# A minibinder against a tryptophan-bearing helix of a Saprolegniaceae phosphatase

A tryptophan, flanked by phenylalanines on a helix near the N-terminus, distinguishes this site on a protein-tyrosine-phosphatase from Saprolegniaceae. All structures, and all gains, losses and neutral effects reported here, were computational estimates rather than measurements.

Target sequence: MHTAAPTVADEEGHSKQRQKDSFRKFWQGMLTQKYLTSDNQPVPVLPHLYIGSIGAGANWDALCELGITYVLVASETVAFTFESSKRFEYLRVGVPDDPSAQIIDFFDQSNAFIARGRDGGNHILVHCFAGKSRSATLVLAYLIAAEGHSYESALAVLRQTRPQAQPNHGHVGYMISTGLLMFVIDLPSS

Starting binder: SISEQEFFEELLDKMEKMIEELPESKKKKAIKLFKKFKKYLKKFSDDEDIIKKMDKIIEEFLELVD

Backbone model:
Amino acid sequence: MHTAAPTVADEEGHSKQRQKDSFRKFWQGMLTQKYLTSDNQPVPVLPHLYIGSIGAGANWDALCELGITYVLVASETVAFTFESSKRFEYLRVGVPDDPSAQIIDFFDQSNAFIARGRDGGNHILVHCFAGKSRSATLVLAYLIAAEGHSYESALAVLRQTRPQAQPNHGHVGYMISTGLLMFVIDLPSS
Amino acid sequence: SISEQEFFEELLDKMEKMIEELPESKKKKAIKLFKKFKKYLKKFSDDEDIIKKMDKIIEEFLELVD
């Protein structure tokens, strides 16, 4: 019975794979460090509603200080950073940041979760990796559907505190159309 | 800040050293990817699309490291 020791080629292959993995970790660590140090505060949009980057989602002290206990993560890959603490109720909207992505299909679920995260003194953070596109889209959808904004008015509200917010162009047309419809429906019937 | 500059400089230094260790047959492609990466790094922003493009360049570069 043969228990073969690894060959020199096997160990070189493992060493090269570890080198590549270390480089990826360094690159990803640099990106994360950027957000952890310079863009790491949940930013208010409405009472009890915050937006941010992965840095905000990883900022335990800020989350606790703001009383945030609901966290919506708009990413396929960004972790539920403090899931093991059991302090936070998490929801994932797992879509890529891509014009063809069907983030619109999640608006009802996302809006309901945001509403719960704002109810009864609760506070919610909506974040993605950079806090500029996917999380902005979900917050705008909520402002339009639940708060009666047009797209333009919702974007103006969001940009007062998150000026870099820039929804993916592929979803803007839907939100404009929905906002115009909500404006017309809200006309007084008296 | 100075710490972000240090990270970028260290990242670029690592890529250059990896290029020096490549077989000559792979160096031309690796240098092309390196130059493309540096171009995006000068335009570096919080835009996730830019970051994803830089990620893709990194993965293509690392595929040359056997």

The 66-residue binder had three helices. Helix 1 lay against target F23, F26, W27 and M30, helix 3 ran past K20, R24 and W27, and the loop before helix 3 reached K34 and Y35. Substitutions always refer to the binder. Each trial was made on, and compared with, the best design so far, called the baseline.

## Helix 3 and the edges of the site

Trial 1. After D66L, the binder was predicted to hold the target more loosely than the baseline did. The terminal aspartate had only grazed target K16, and the variant could not be placed reliably. An acid may suit this lysine-rich end of the target helix better than leucine does.

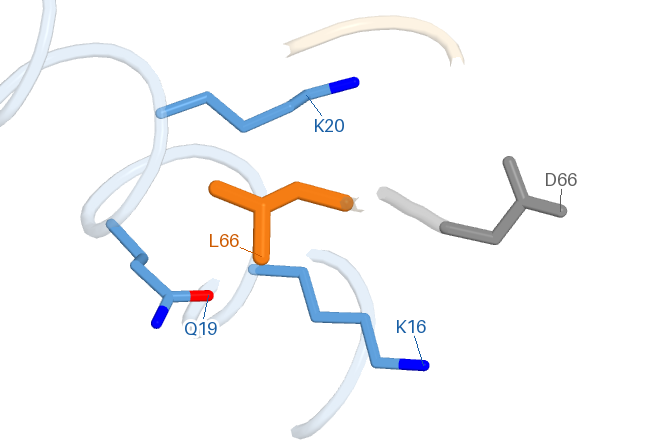
D66L near target K16, Q19 and K20, with the variant laid onto the earlier pose (old side chain gray, new orange, target residues blue). Throughout, dashed lines are the polar contacts of just the one model drawn; a bond that most other predictions lack is treated as absent in the text.

Trial 2. The E48R variant kept its predicted affinity. Binder E48 had touched target F129 and formed a salt bridge with R134, but also sat near the like-charged D97. Charge reversal might have exchanged one attraction and repulsion for another, although the arginine's placement was uncertain.

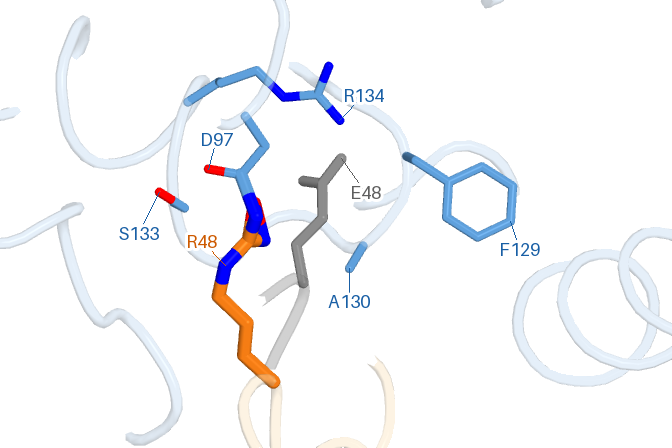
E48R with target D97, F129, A130, S133 and R134.

Trial 3. L62W was flagged for a possible loss of affinity. Leucine had nestled against target K20, F23 and R24. No dependable pose emerged with tryptophan, whose rigid rings may have been too large for that space.

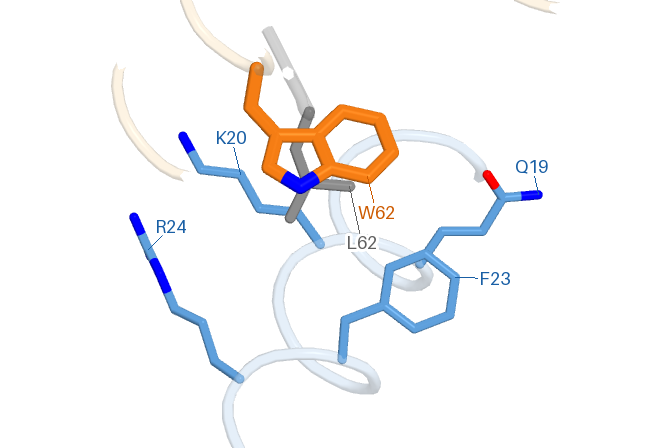
L62W with target Q19, K20, F23 and R24.

Trial 4. With F44Y, computed binding stayed about level. The loop phenylalanine had rested against target L31 and K34. Tyrosine retains the aromatic ring and could plausibly do the same, but its contacts were unresolved.

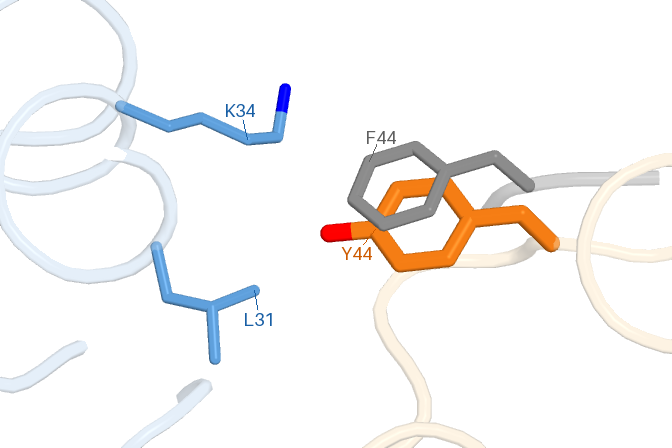
F44Y with target L31 and K34.

Trial 5. The I58M variant was predicted to be a worse binder than the baseline. Isoleucine had contacted target F23 and W27, and the variant's position was unclear. A compact, β-branched side chain may fit these rings better than a long, flexible one.

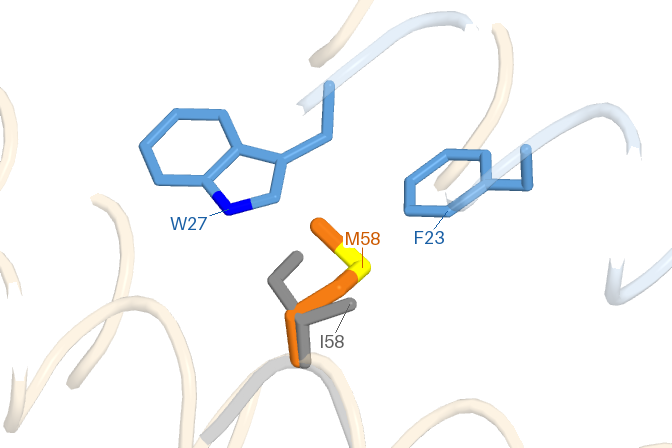
I58M with target F23 and W27, the variant laid onto the earlier pose.

Trial 6. After E21Q, the modelled grip on the target was about as tight as before. Binder E21 had been at the fringe, just reaching target Q19, so its charge probably mattered little. The variant had no well-defined pose, and the starting design remained the baseline.

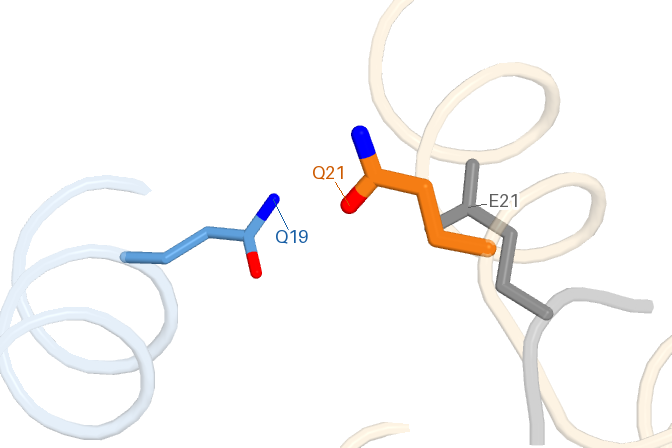
E21Q beside target Q19.

## The F26 and W27 surface

Trial 7. The F7Q variant gained substantially in predicted affinity and became the baseline. Phenylalanine had contacted target F26, M30 and Q33, whereas glutamine met only F26 and M30. Elsewhere, binder L11 gained contact with M30, F44 reached W27 and E21 hydrogen-bonded to Q19, while D46 lost its salt bridge with K34. Removing the bulky ring may have let the binder settle more closely onto the hydrophobic face.

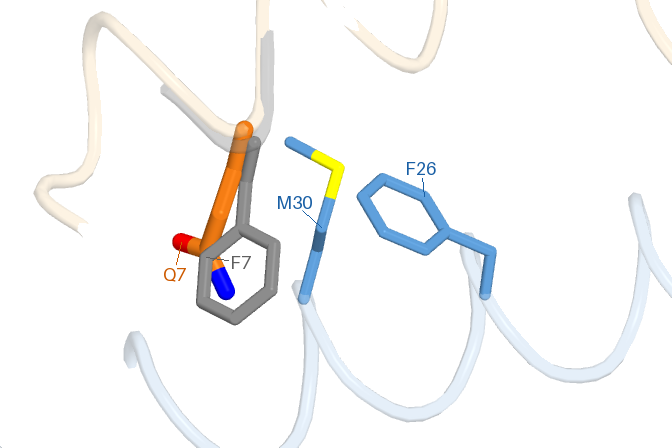
F7Q with target F26 and M30, the old binder laid onto the new pose.

Trial 8. V65F registered as probably neutral for affinity. Both side chains leaned on target K20, so the larger ring found no new partner. Binder Q7 also lost contact with F26, and the substitution was not kept.

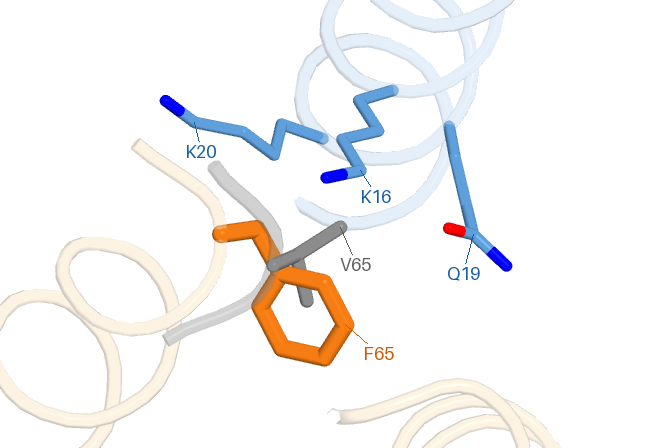
V65F with target K16, Q19 and K20.

Trial 9. With E10V, F37M and D55N together, predicted binding went up, and all three were carried forward. The partners were unchanged: binder residue 10 lay against target F26, residue 37 touched W27, and residue 55 hydrogen-bonded to W27. Removing charge beside aromatic rings may have lowered the cost of shedding water, but no substitution could be credited individually.

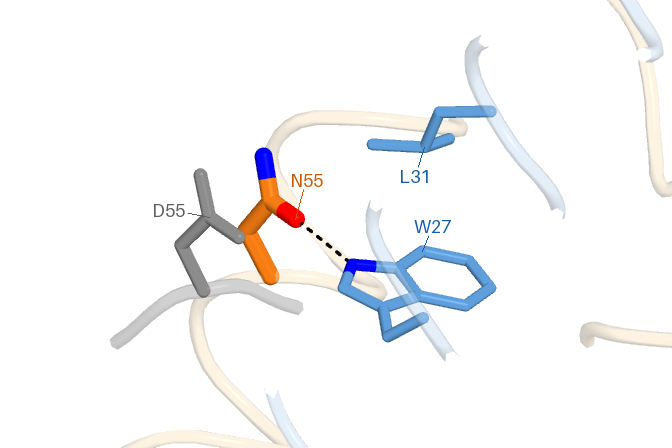
D55N with target W27 and L31.

## The loop and the neighboring helices

Trial 10. The D46V variant was modelled as a far better binder and became the baseline. Aspartate had touched target Y35 and made a backbone hydrogen bond to K132, but its charge lay close to that of target D39. Valine instead fitted against K34, Y35 and D39. Relief of repulsion, together with added nonpolar contact, probably outweighed the lost hydrogen bond.

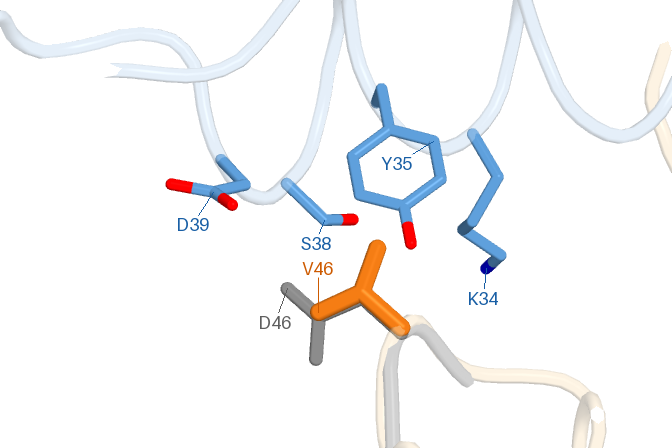
D46V with target K34, Y35, S38 and D39.

Trial 11. After M37G, S45M and M54Q, the binder was expected to hold the target far more loosely. Both original methionines had contacted target W27, while S45 had only brushed K34. The variant could not be positioned with confidence. Glycine removes a side chain and tends to destabilize helices, and glutamine adds polarity beside the tryptophan, but any of the three changes could have been responsible.

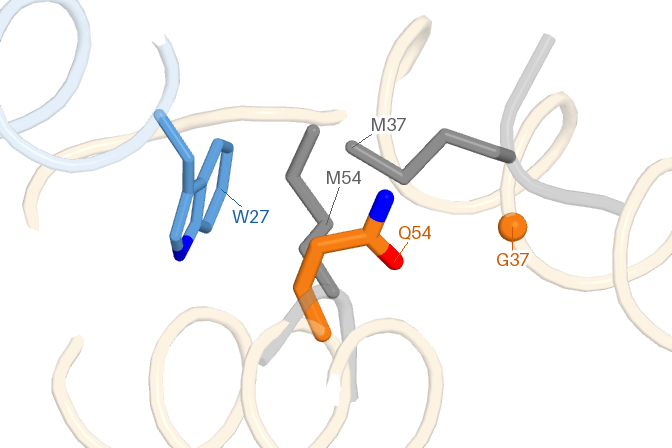
M54Q and M37G around target W27.

Trial 12. The variant combining L11F, K39Y and E48P retained about the same computed affinity and was not adopted. Phenylalanine kept the leucine's contacts with target F23, F26, W27 and M30, proline touched K132 as glutamate had, and binder residue 39 remained off the interface. An added hydrogen bond from binder E21 to target Q19 brought no evident benefit.

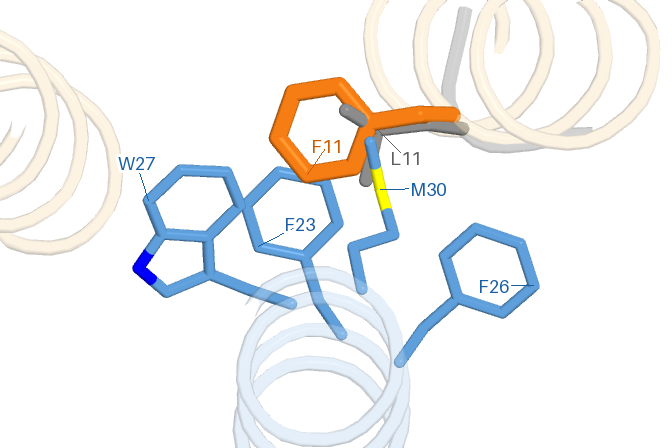
L11F with target F23, F26, W27 and M30.

Trial 13. E4S, F44D and E59D together were flagged for a large predicted loss of affinity. The shorter residues at binder positions 4 and 59 gave up salt bridges with target K34 and R24, respectively. Aspartate at 44 formed its own salt bridge with K34 but lost the ring's contacts with W27, M30 and L31. That ion pair apparently did not compensate for the combined losses, whose separate shares were unknown.

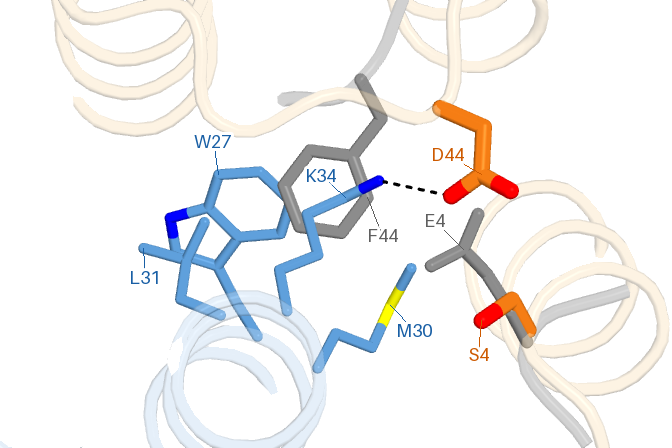
F44D and E4S with target W27, M30, L31 and K34.

## Helix 2, the loop and the aromatic face

Trial 14. With I31K, predicted binding stayed put. Neither side chain at this helix 2 position made lasting contact with the target, which probably explained the tolerance. Binder L11 lost contact with W27 without a clear penalty.

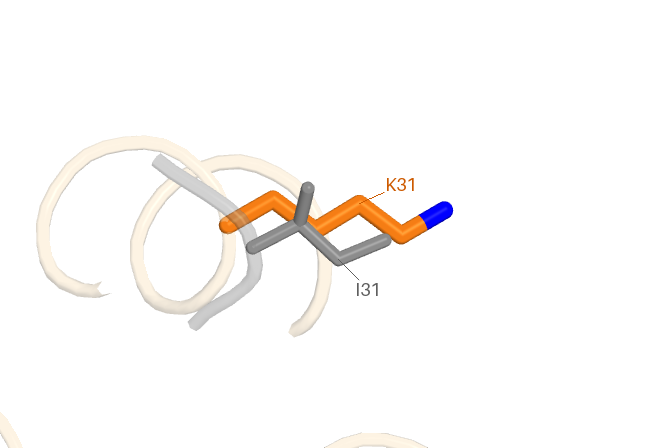
I31K, with no target residue close enough to be drawn.

Trial 15. The S45Y variant was predicted to be a far worse binder than the baseline. Tyrosine, like serine, only skimmed target K34, and binder F44 even gained a backbone hydrogen bond to that lysine. The contacts did not explain the loss. The loop may have tolerated bulk poorly here, which would also fit trial 11, where S45M was present.

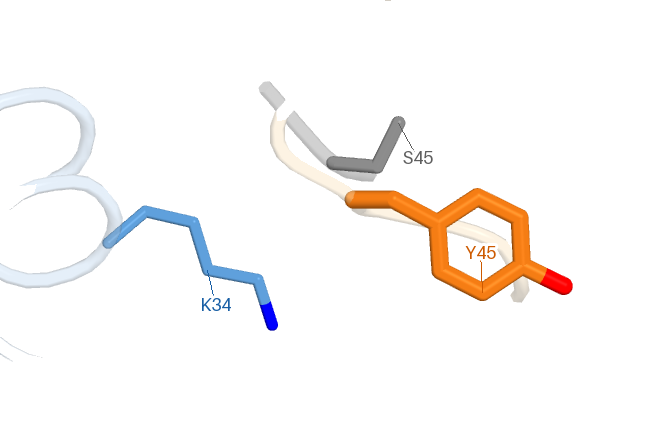
S45Y beside target K34.

Trial 16. After K39Y alone, the modelled hold on the target matched that of the baseline. Neither lysine nor tyrosine steadily engaged the target, as in trial 12. The contact between binder L11 and target W27 again lapsed at no apparent cost.

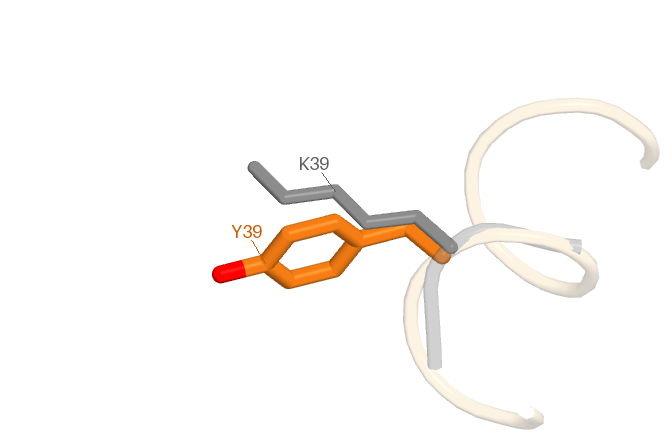
K39Y, with no target residue near enough to be shown.

Trial 17. The I58V variant kept its expected affinity. Valine still reached target F23 and W27 despite having one carbon fewer. Set beside I58M, tested on an earlier baseline, this suggested that a compact, branched shape mattered more than length.

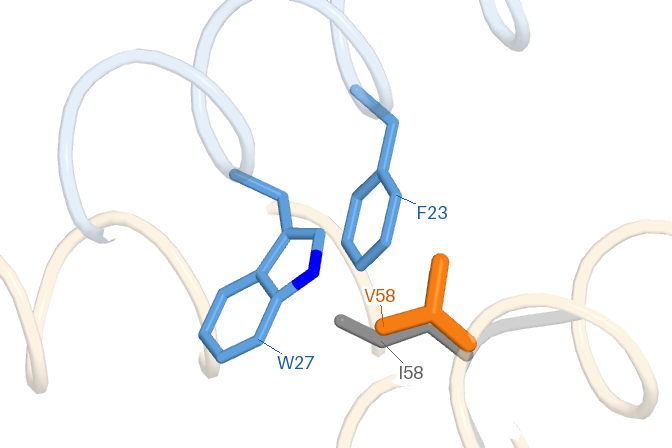
I58V with target F23 and W27.

Trial 18. L11F alone was scored as probably neutral for affinity. The ring met the same target residues as leucine: F23, F26, W27 and M30. Binder E21 gained a hydrogen bond to Q19, while M37 lost contact with W27. Leucine apparently covered this patch adequately already.

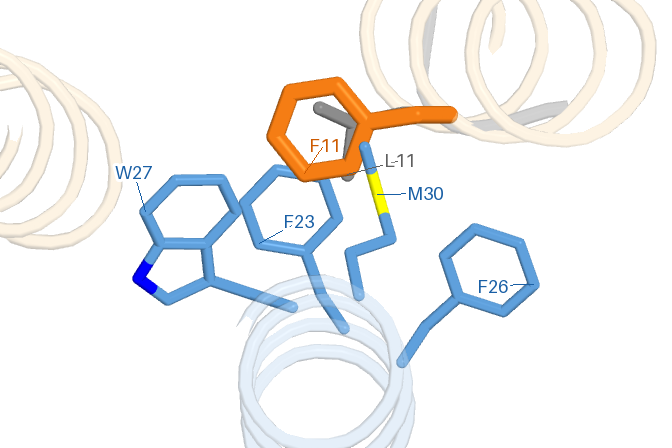
L11F against target F23, F26, W27 and M30.

## The complete interface

The best design was that of trial 10, carrying F7Q, E10V, F37M, D46V and D55N. It was predicted to bind far better than the starting design, with a confidently modelled interface.

Final binder: SISEQEQFEVLLDKMEKMIEELPESKKKKAIKLFKKMKKYLKKFSVDEDIIKKMNKIIEEFLELVD

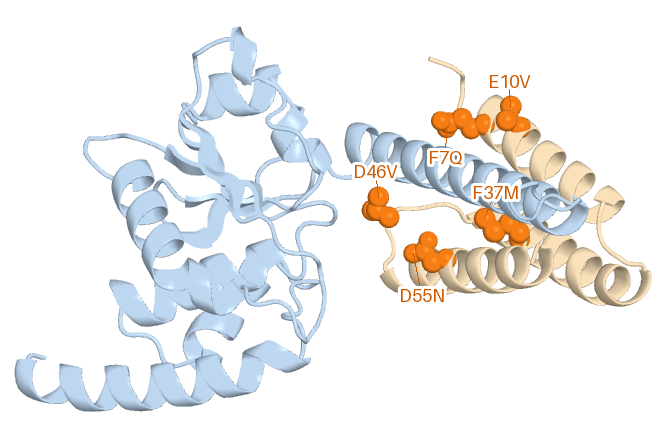
The final complex, with the target pale blue, the binder pale orange and side chains that differ from the start as orange spheres.

The predictions favored close, mostly nonpolar coverage of target F23, F26, W27 and M30. Binder L11, M37, F44, M54 and I58 surrounded W27, and N55 hydrogen-bonded to it. Position 11 accepted leucine or phenylalanine, position 44 an aromatic ring, and position 58 isoleucine or valine. Position 62 preferred leucine to tryptophan.

The largest predicted gains came at the margins, from glutamine replacing phenylalanine at position 7 and valine replacing the acid near target D39 at position 46. Acids were better placed opposite target cations, with binder E4 paired to K34, E59 to R24 and D66 to K20.

The predictions disfavored tyrosine at 45, methionine at 58 and leucine at 66, as well as combinations that stripped hydrophobic cover from W27. Added aromatic bulk gave no predicted gain anywhere it was tried.